User: An arginine sits on an exposed strand of my target, an SDR family oxidoreductase from Hyphomicrobiales, among largely nonpolar helices.

Target: MRAGIAVLAKHLADTLSGGGVRVNVVAPGYFDTGRVHKRIEALIVDEGLNRDAAIHRVASANPFGRIGTADELAELVGIIVGDRARYLNGTTIVIDGGSSSLVI

Starting minibinder: SSSLINAPFNQLRFSAKGRSVSAPVSASKEGVFARVLRDEDGQPVFFLAYAPKKKVAKKIEEVFKEAEENGDDVETILKKLYRDLKKILQ

Structure prediction before any mutation:
Amino acid sequence: MRAGIAVLAKHLADTLSGGGVRVNVVAPGYFDTGRVHKRIEALIVDEGLNRDAAIHRVASANPFGRIGTADELAELVGIIVGDRARYLNGTTIVIDGGSSSLVI
Amino acid sequence: SSSLINAPFNQLRFSAKGRSVSAPVSASKEGVFARVLRDEDGQPVFFLAYAPKKKVAKKIEEVFKEAEENGDDVETILKKLYRDLKKILQ
Repeated sequence: MRAGIAVLAKHLADTLSGGGVRVNVVAPGYFDTGRVHKRIEALIVDEGLNRDAAIHRVASANPFGRIGTADELAELVGIIVGDRARYLNGTTIVIDGGSSSLVI
Repeated sequence: SSSLINAPFNQLRFSAKGRSVSAPVSASKEGVFARVLRDEDGQPVFFLAYAPKKKVAKKIEEVFKEAEENGDDVETILKKLYRDLKKILQ
């Protein structure tokens, strides 16, 4: 039985809290990053979509109908590791525009 | 068109070549650590740590540096962090 990343991060947070350490995980959906660009290229090459159609396919995976911006992701990450989230520890946070219908 | 981050680091970047890369975060400045890892399905996740003690932050950096050299998966990285940081904080 294999522990997931969320379970391991929770273990780290529990074990290391005495040293003032906070540990959290962010599970992002599609953001304007190299990952999404590779997915878009695969759709173009493998399915013959034009770029706008490939972008639409990826963007339609969430209720907002768009790919997240790098700034939106970076701002959340900055809050989690900074002084504004000191009570946040041992959690996994999904940020995906609502594309996931389950968990947490 | 880039955006500035208003937190402990100025910018989070990802490789356009389809490989997951770590965010350019200096853990040595304020004990802030952010790394992009891949789960078992190859999907990116962010490991985010605040480790104010310099010894702890340095160990985190060492584990991630070694992991990049060895190609360790995220589970291996997290288990090494658990093992090594537990010893430091004992």

How do they meet?

Model: The binder's fourth strand pairs with the target strand carrying that arginine, R22, while its second helix lies against target I5, L8, L12, T15 and L16. All structures and binding changes here are computational predictions, not observations.

User: Binder F46 pairs backbones with target V26 and rests against P28 and L73. Should F to A at position 46 be avoided?

Model: Yes, predicted binding drops sharply, and no reliable complex emerges. Alanine can still pair backbones, so the ring's packing is probably what matters.

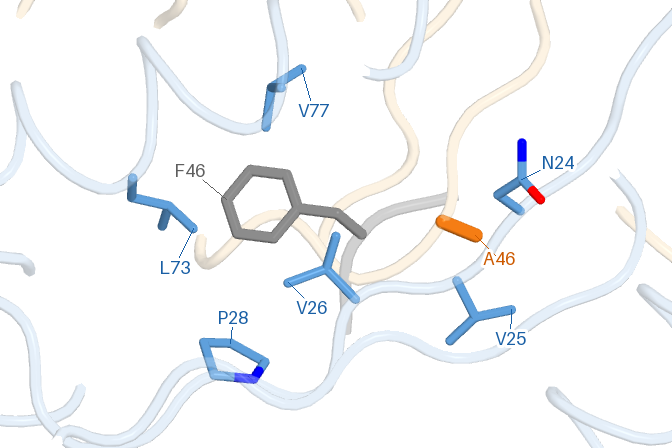
F to A at position 46 near target V26, P28 and L73, with the old side chain gray, the new orange and target residues blue. In every panel, a dashed line is a polar contact in that particular model; the text follows the consensus of the predictions, so the two can differ.

User: Binder L78 touches target I5, L8 and L12. What's the effect of L to F at position 78?

Model: Positive, in the model. The ring meets target L8, A9 and L12, plausibly filling this nonpolar patch more fully, and binder Q43 gains a hydrogen bond to target R35. F78 joins the working design.

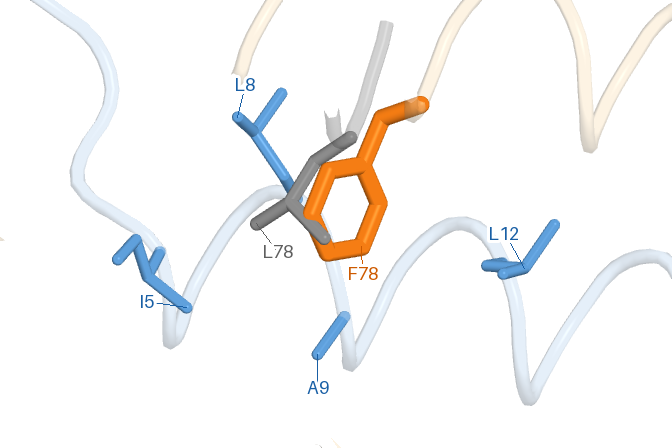
L to F at position 78, with target I5, L8, A9 and L12.

User: Binder S15 has no stable contact, Y50 pairs with target R22, and Y82 touches target H11 and T15. Does binding survive S to L at position 15, Y to H at 50 and Y to E at 82 intact?

Model: Yes, predicted binding is about level, though the binder shifts. Its L15 finds no partner, H50 keeps the backbone pairing, and E82 hydrogen-bonds to target H11, perhaps offsetting lost packing. The working design stays.

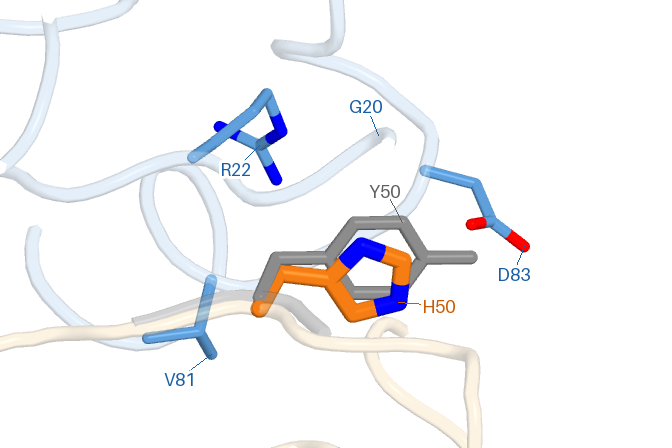
Y to H at position 50, near target G20 and R22.

User: Binder R38 grazes target I5, L48 pairs with target N24 and touches V26, V77, I80 and V81, and F78 covers its patch. With R to W at position 38, L to M at 48 and F to T at 78, is binding kept, gained or lost?

Model: Likely lost, by a wide margin, with no convincing docking. Small, polar threonine may leave the patch unfilled, but the three changes can't be separated.

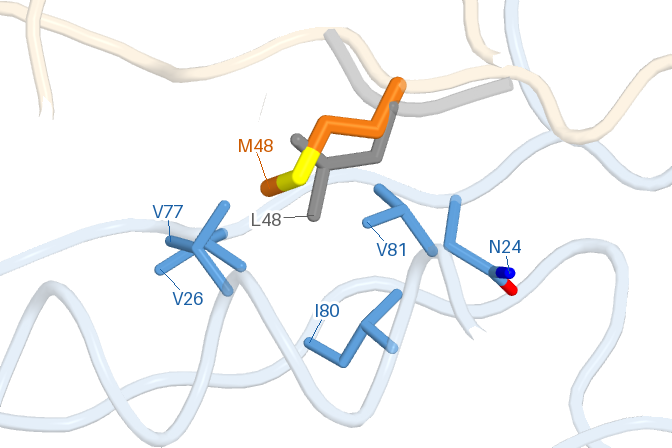
L to M at position 48, with target N24, V26, V77, I80 and V81.

User: Binder F14 lacks a lasting contact, while F33 and A51 brush target V81 and V21, respectively. Is the interaction reinforced by F to W at position 14, F to Y at 33 and A to H at 51?

Model: No, likely badly undermined, and the model cannot place the binder reliably. All three side chains grow, so crowding or disturbed folding is possible.

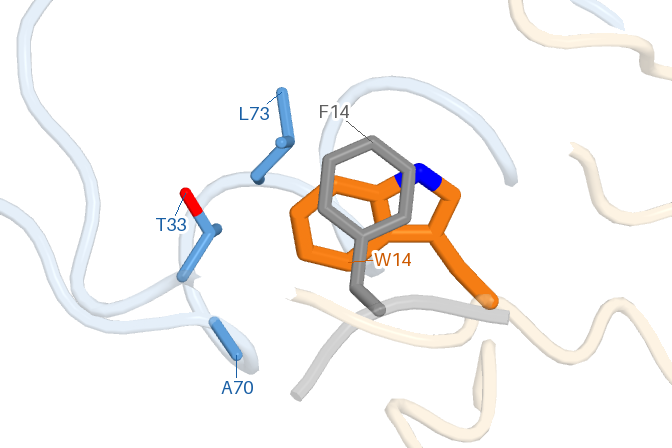
F to W at position 14, near target T33, A70 and L73.

User: Binder L81 leans on target L12. Should L to D at position 81 be avoided?

Model: Yes, computed binding falls steeply. Aspartate holds no steady contact, the binder moves, and its V74 and F78 lose target I5 and A9, respectively. Burying a charge against leucine is probably too costly.

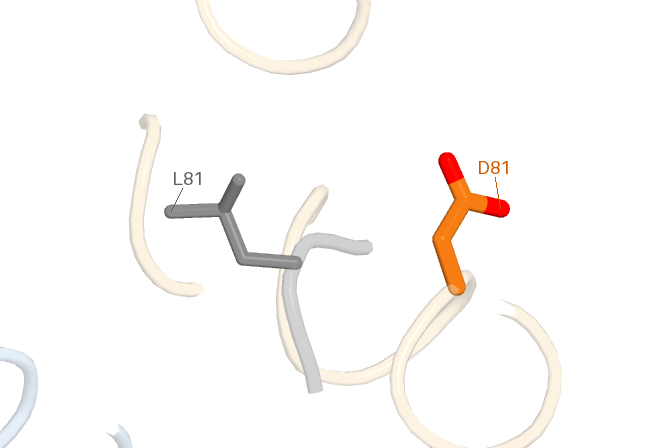
L to D at position 81, with no target residue close enough to draw.

User: Binder V32 touches target V81. What's the verdict on V to F at position 32?

Model: Neutral, as predicted. The ring still meets target V81, and binder K17 reaches target D83. There seems to be room for bulk but no reward, so valine stays.

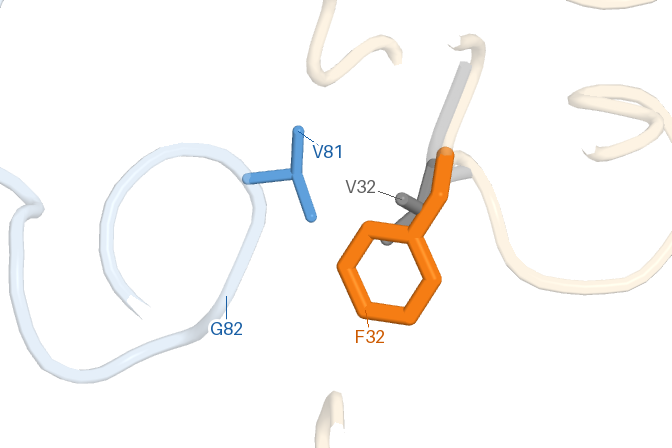
V to F at position 32, beside target V81 and G82.

User: Binder loop residues V25 and K29 make no steady contact, and Y50 lies against target R22. Does binding survive V to I at position 25, K to F at 29 and Y to Q at 50?

Model: Yes, and it is predicted to improve. Q50 keeps the backbone pairing and adds a hydrogen bond to target R22, while I25 and F29 stay off the target. Binder F9 gains target A74 and V77, and binder L12 gains V77. Glutamine's amide may suit arginine, but no change earns sole credit. All three enter the working design.

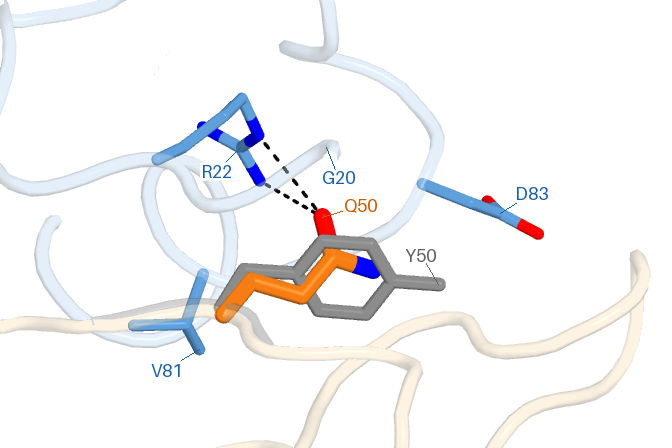
Y to Q at position 50, near target G20 and R22.

User: Binder L12 now touches target V77. Does L to V at position 12 keep, gain or lose binding?

Model: It likely loses binding. Valine still reaches target V77, but binder F9 leaves A74 and V77, and binder S15 loses its backbone bond to target D83. The shorter side chain may support its neighbours less well.

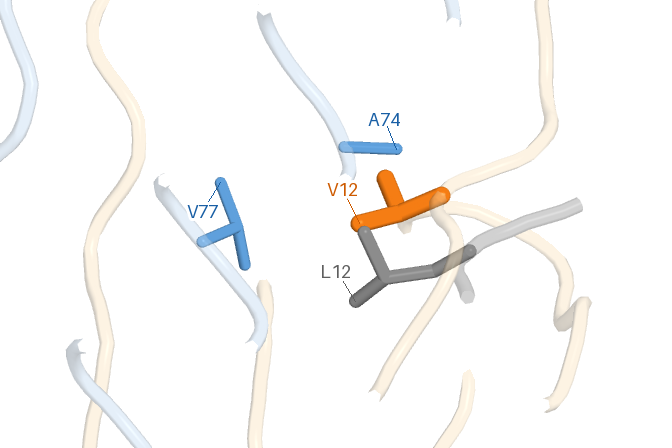
L to V at position 12, with target A74 and V77.

User: Binder L4 has no regular partner, while E40 and A49 skim target R2 and R22, respectively. Do L to Y at position 4, E to S at 40 and A to I at 49 reinforce the interaction?

Model: No, they likely undermine it. Binder Y4 stays free, S40 grazes target M1, and I49 meets target V23. The binder shifts, and its F9 loses target L73, A74 and V77, which may outweigh the new packing.

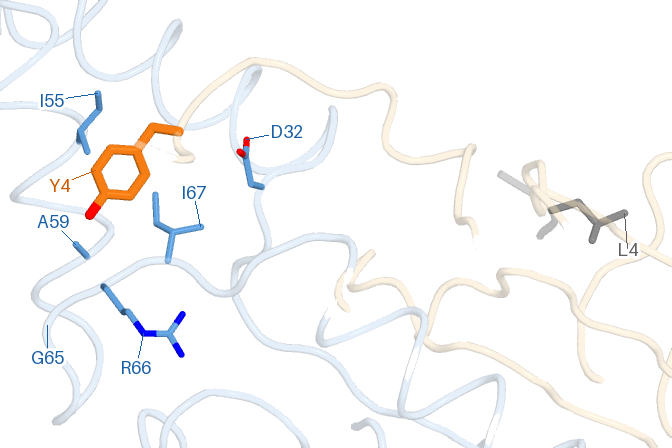
L to Y at position 4, with target D32, I55, A59, G65, R66 and I67.

User: Binder Y82 rests on target H11 and T15. Should Y to K at position 82 be avoided?

Model: Yes, modelled binding drops. Lysine touches target L12 instead, and binder F9 slips off target A74 and V77. Losing H11 may matter, since glutamate keeps that contact in the earlier, neutral variant.

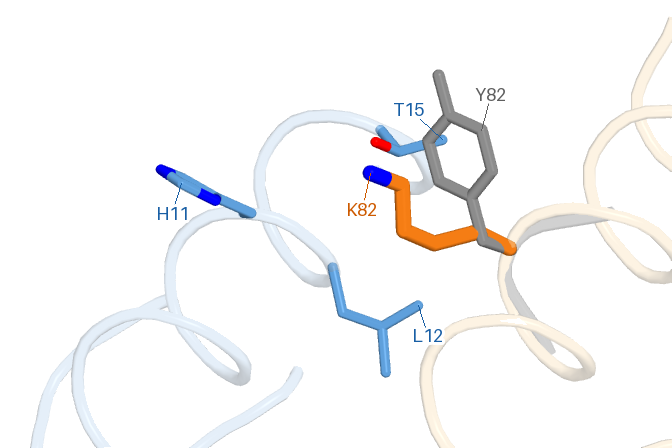
Y to K at position 82, with target H11, L12 and T15.

User: Back to the uncontacted binder L4:, what does L to Y at position 4 do alone?

Model: Negative, by prediction. Tyrosine only brushes target D71, yet the binder moves, and its P8, F9 and S15 lose their hold on target T33, A74 and D83, respectively. The local contacts don't explain why.

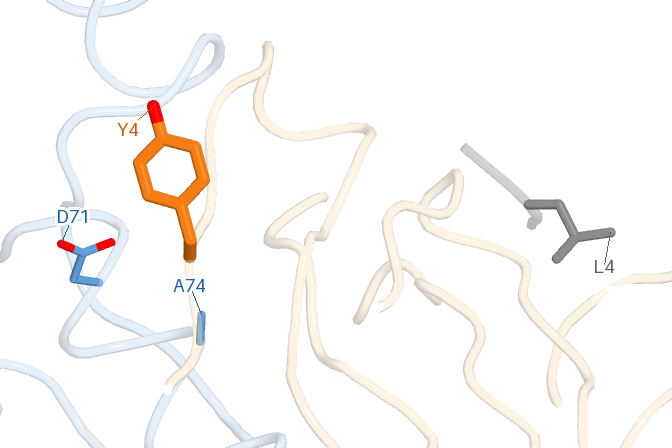
L to Y at position 4, near target D71 and A74.

User: Binder L12 touches target V77, P24 has no stable contact, and Y82 touches target H11 and T15. Does binding survive L to V at position 12, P to K at 24 and Y to K at 82?

Model: No, it is expected to weaken greatly. The binder shifts, its V12 and K24 make no lasting contact, and K82 keeps only target T15. Two individually unfavourable changes probably compound, while the part played by K24 is unknown.

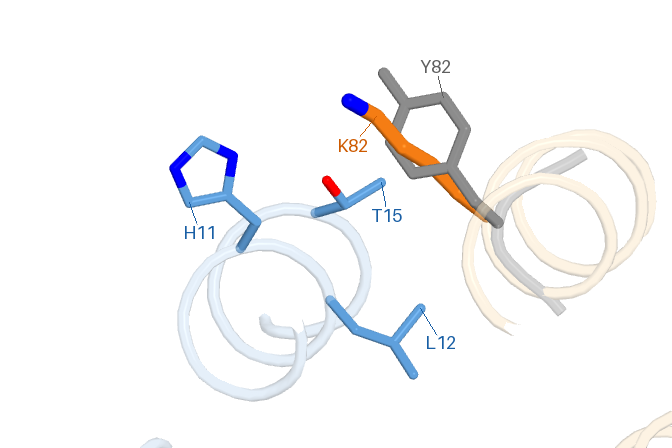
Y to K at position 82, beside target H11, L12 and T15.

User: Binder R38 only grazes target I5. Is R to Y at position 38 expected to keep, gain or lose binding?

Model: To lose it. Tyrosine skims target I5 and R35, while binder P8 leaves target T33 and binder F9 leaves target A74 and V77. Removing a positive charge near R35 might seem helpful, but the ring apparently gains too little.

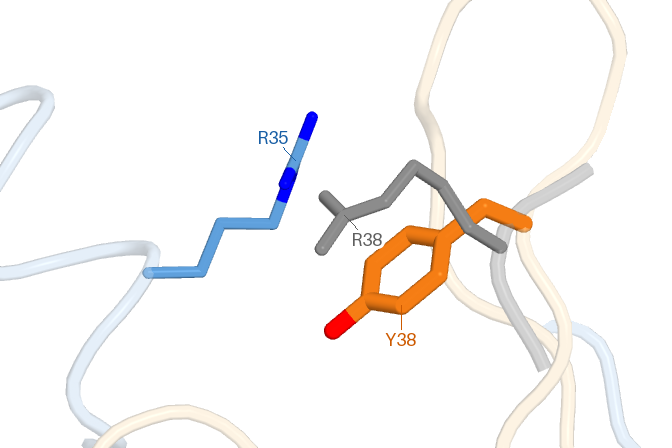
R to Y at position 38, near target R35.

User: Binder L85 sits against target L16. Is the interaction reinforced by L to M at position 85?

Model: No, likely undermined severely. Methionine still touches target L16, though binder P8 and F9 again lose contacts. Leucine's branched shape may fit better, but the contacts hardly explain so large an effect.

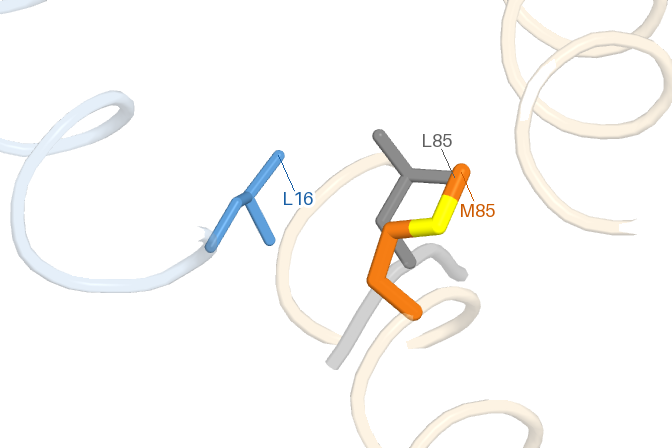
L to M at position 85, with target L16.

User: Binder K53 brushes target G19, L85 touches target L16, and L89 touches both. Should K to R at position 53, L to E at 85 and L to R at 89 be avoided?

Model: Yes, together they cut predicted binding sharply. The binder shifts: its R53 still brushes target G19, E85 only skims target T15 and L16, and R89 moves to target G18. Charges probably cover L16 poorly, though no change is isolated.

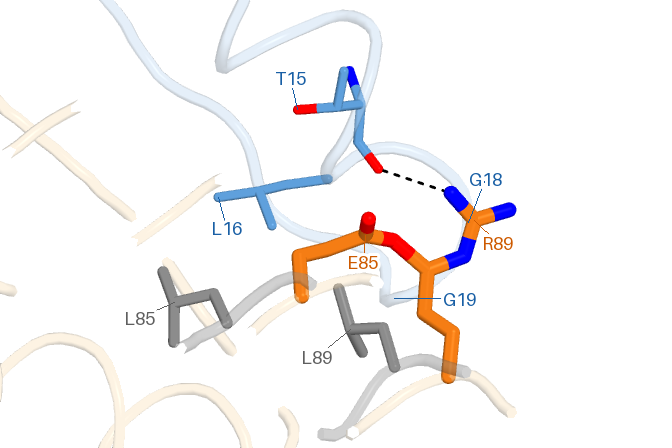
L to E at position 85 and L to R at 89, with target T15, L16, G18 and G19.

User: Which design is best overall?

Model: The working design with I25, F29, Q50 and F78, confidently modelled and predicted to bind far better than the start.

Its sequence: SSSLINAPFNQLRFSAKGRSVSAPISASFEGVFARVLRDEDGQPVFFLAQAPKKKVAKKIEEVFKEAEENGDDVETIFKKLYRDLKKILQ

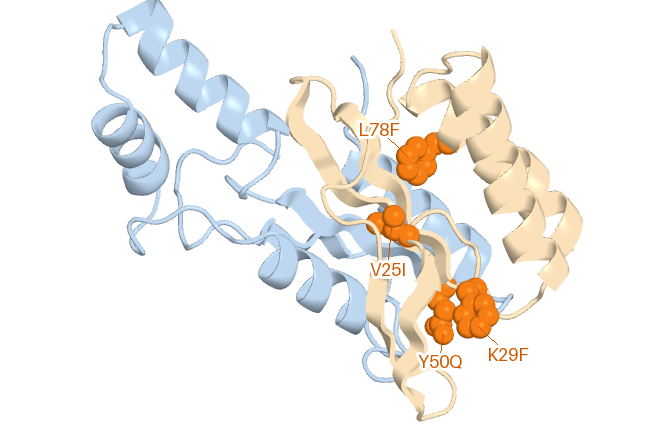
The final complex, with the target pale blue, the binder pale orange and side chains that differ from the start as orange spheres.

User: What does this target want from a binder?

Model: The predictions favor a strand whose positions 46, 48 and 50 pair with target V26, N24 and R22. They favor a ring at 46 and retain leucine at 48, while 50 accepts polar residues such as glutamine.

On the binder's helix, they favor phenylalanine at 78 and leucines at 81, 85 and 89 over target L8, L12 and L16, with tyrosine at 82 against H11 and T15. Binder F9 and L12 add nonpolar packing around target V77, and F9 loses contacts in many weaker variants.

They disfavor shrinking binder positions 12 or 46, charges against the target's leucines, lysine at 82, methionine at 85, and tyrosine at 4 or 38.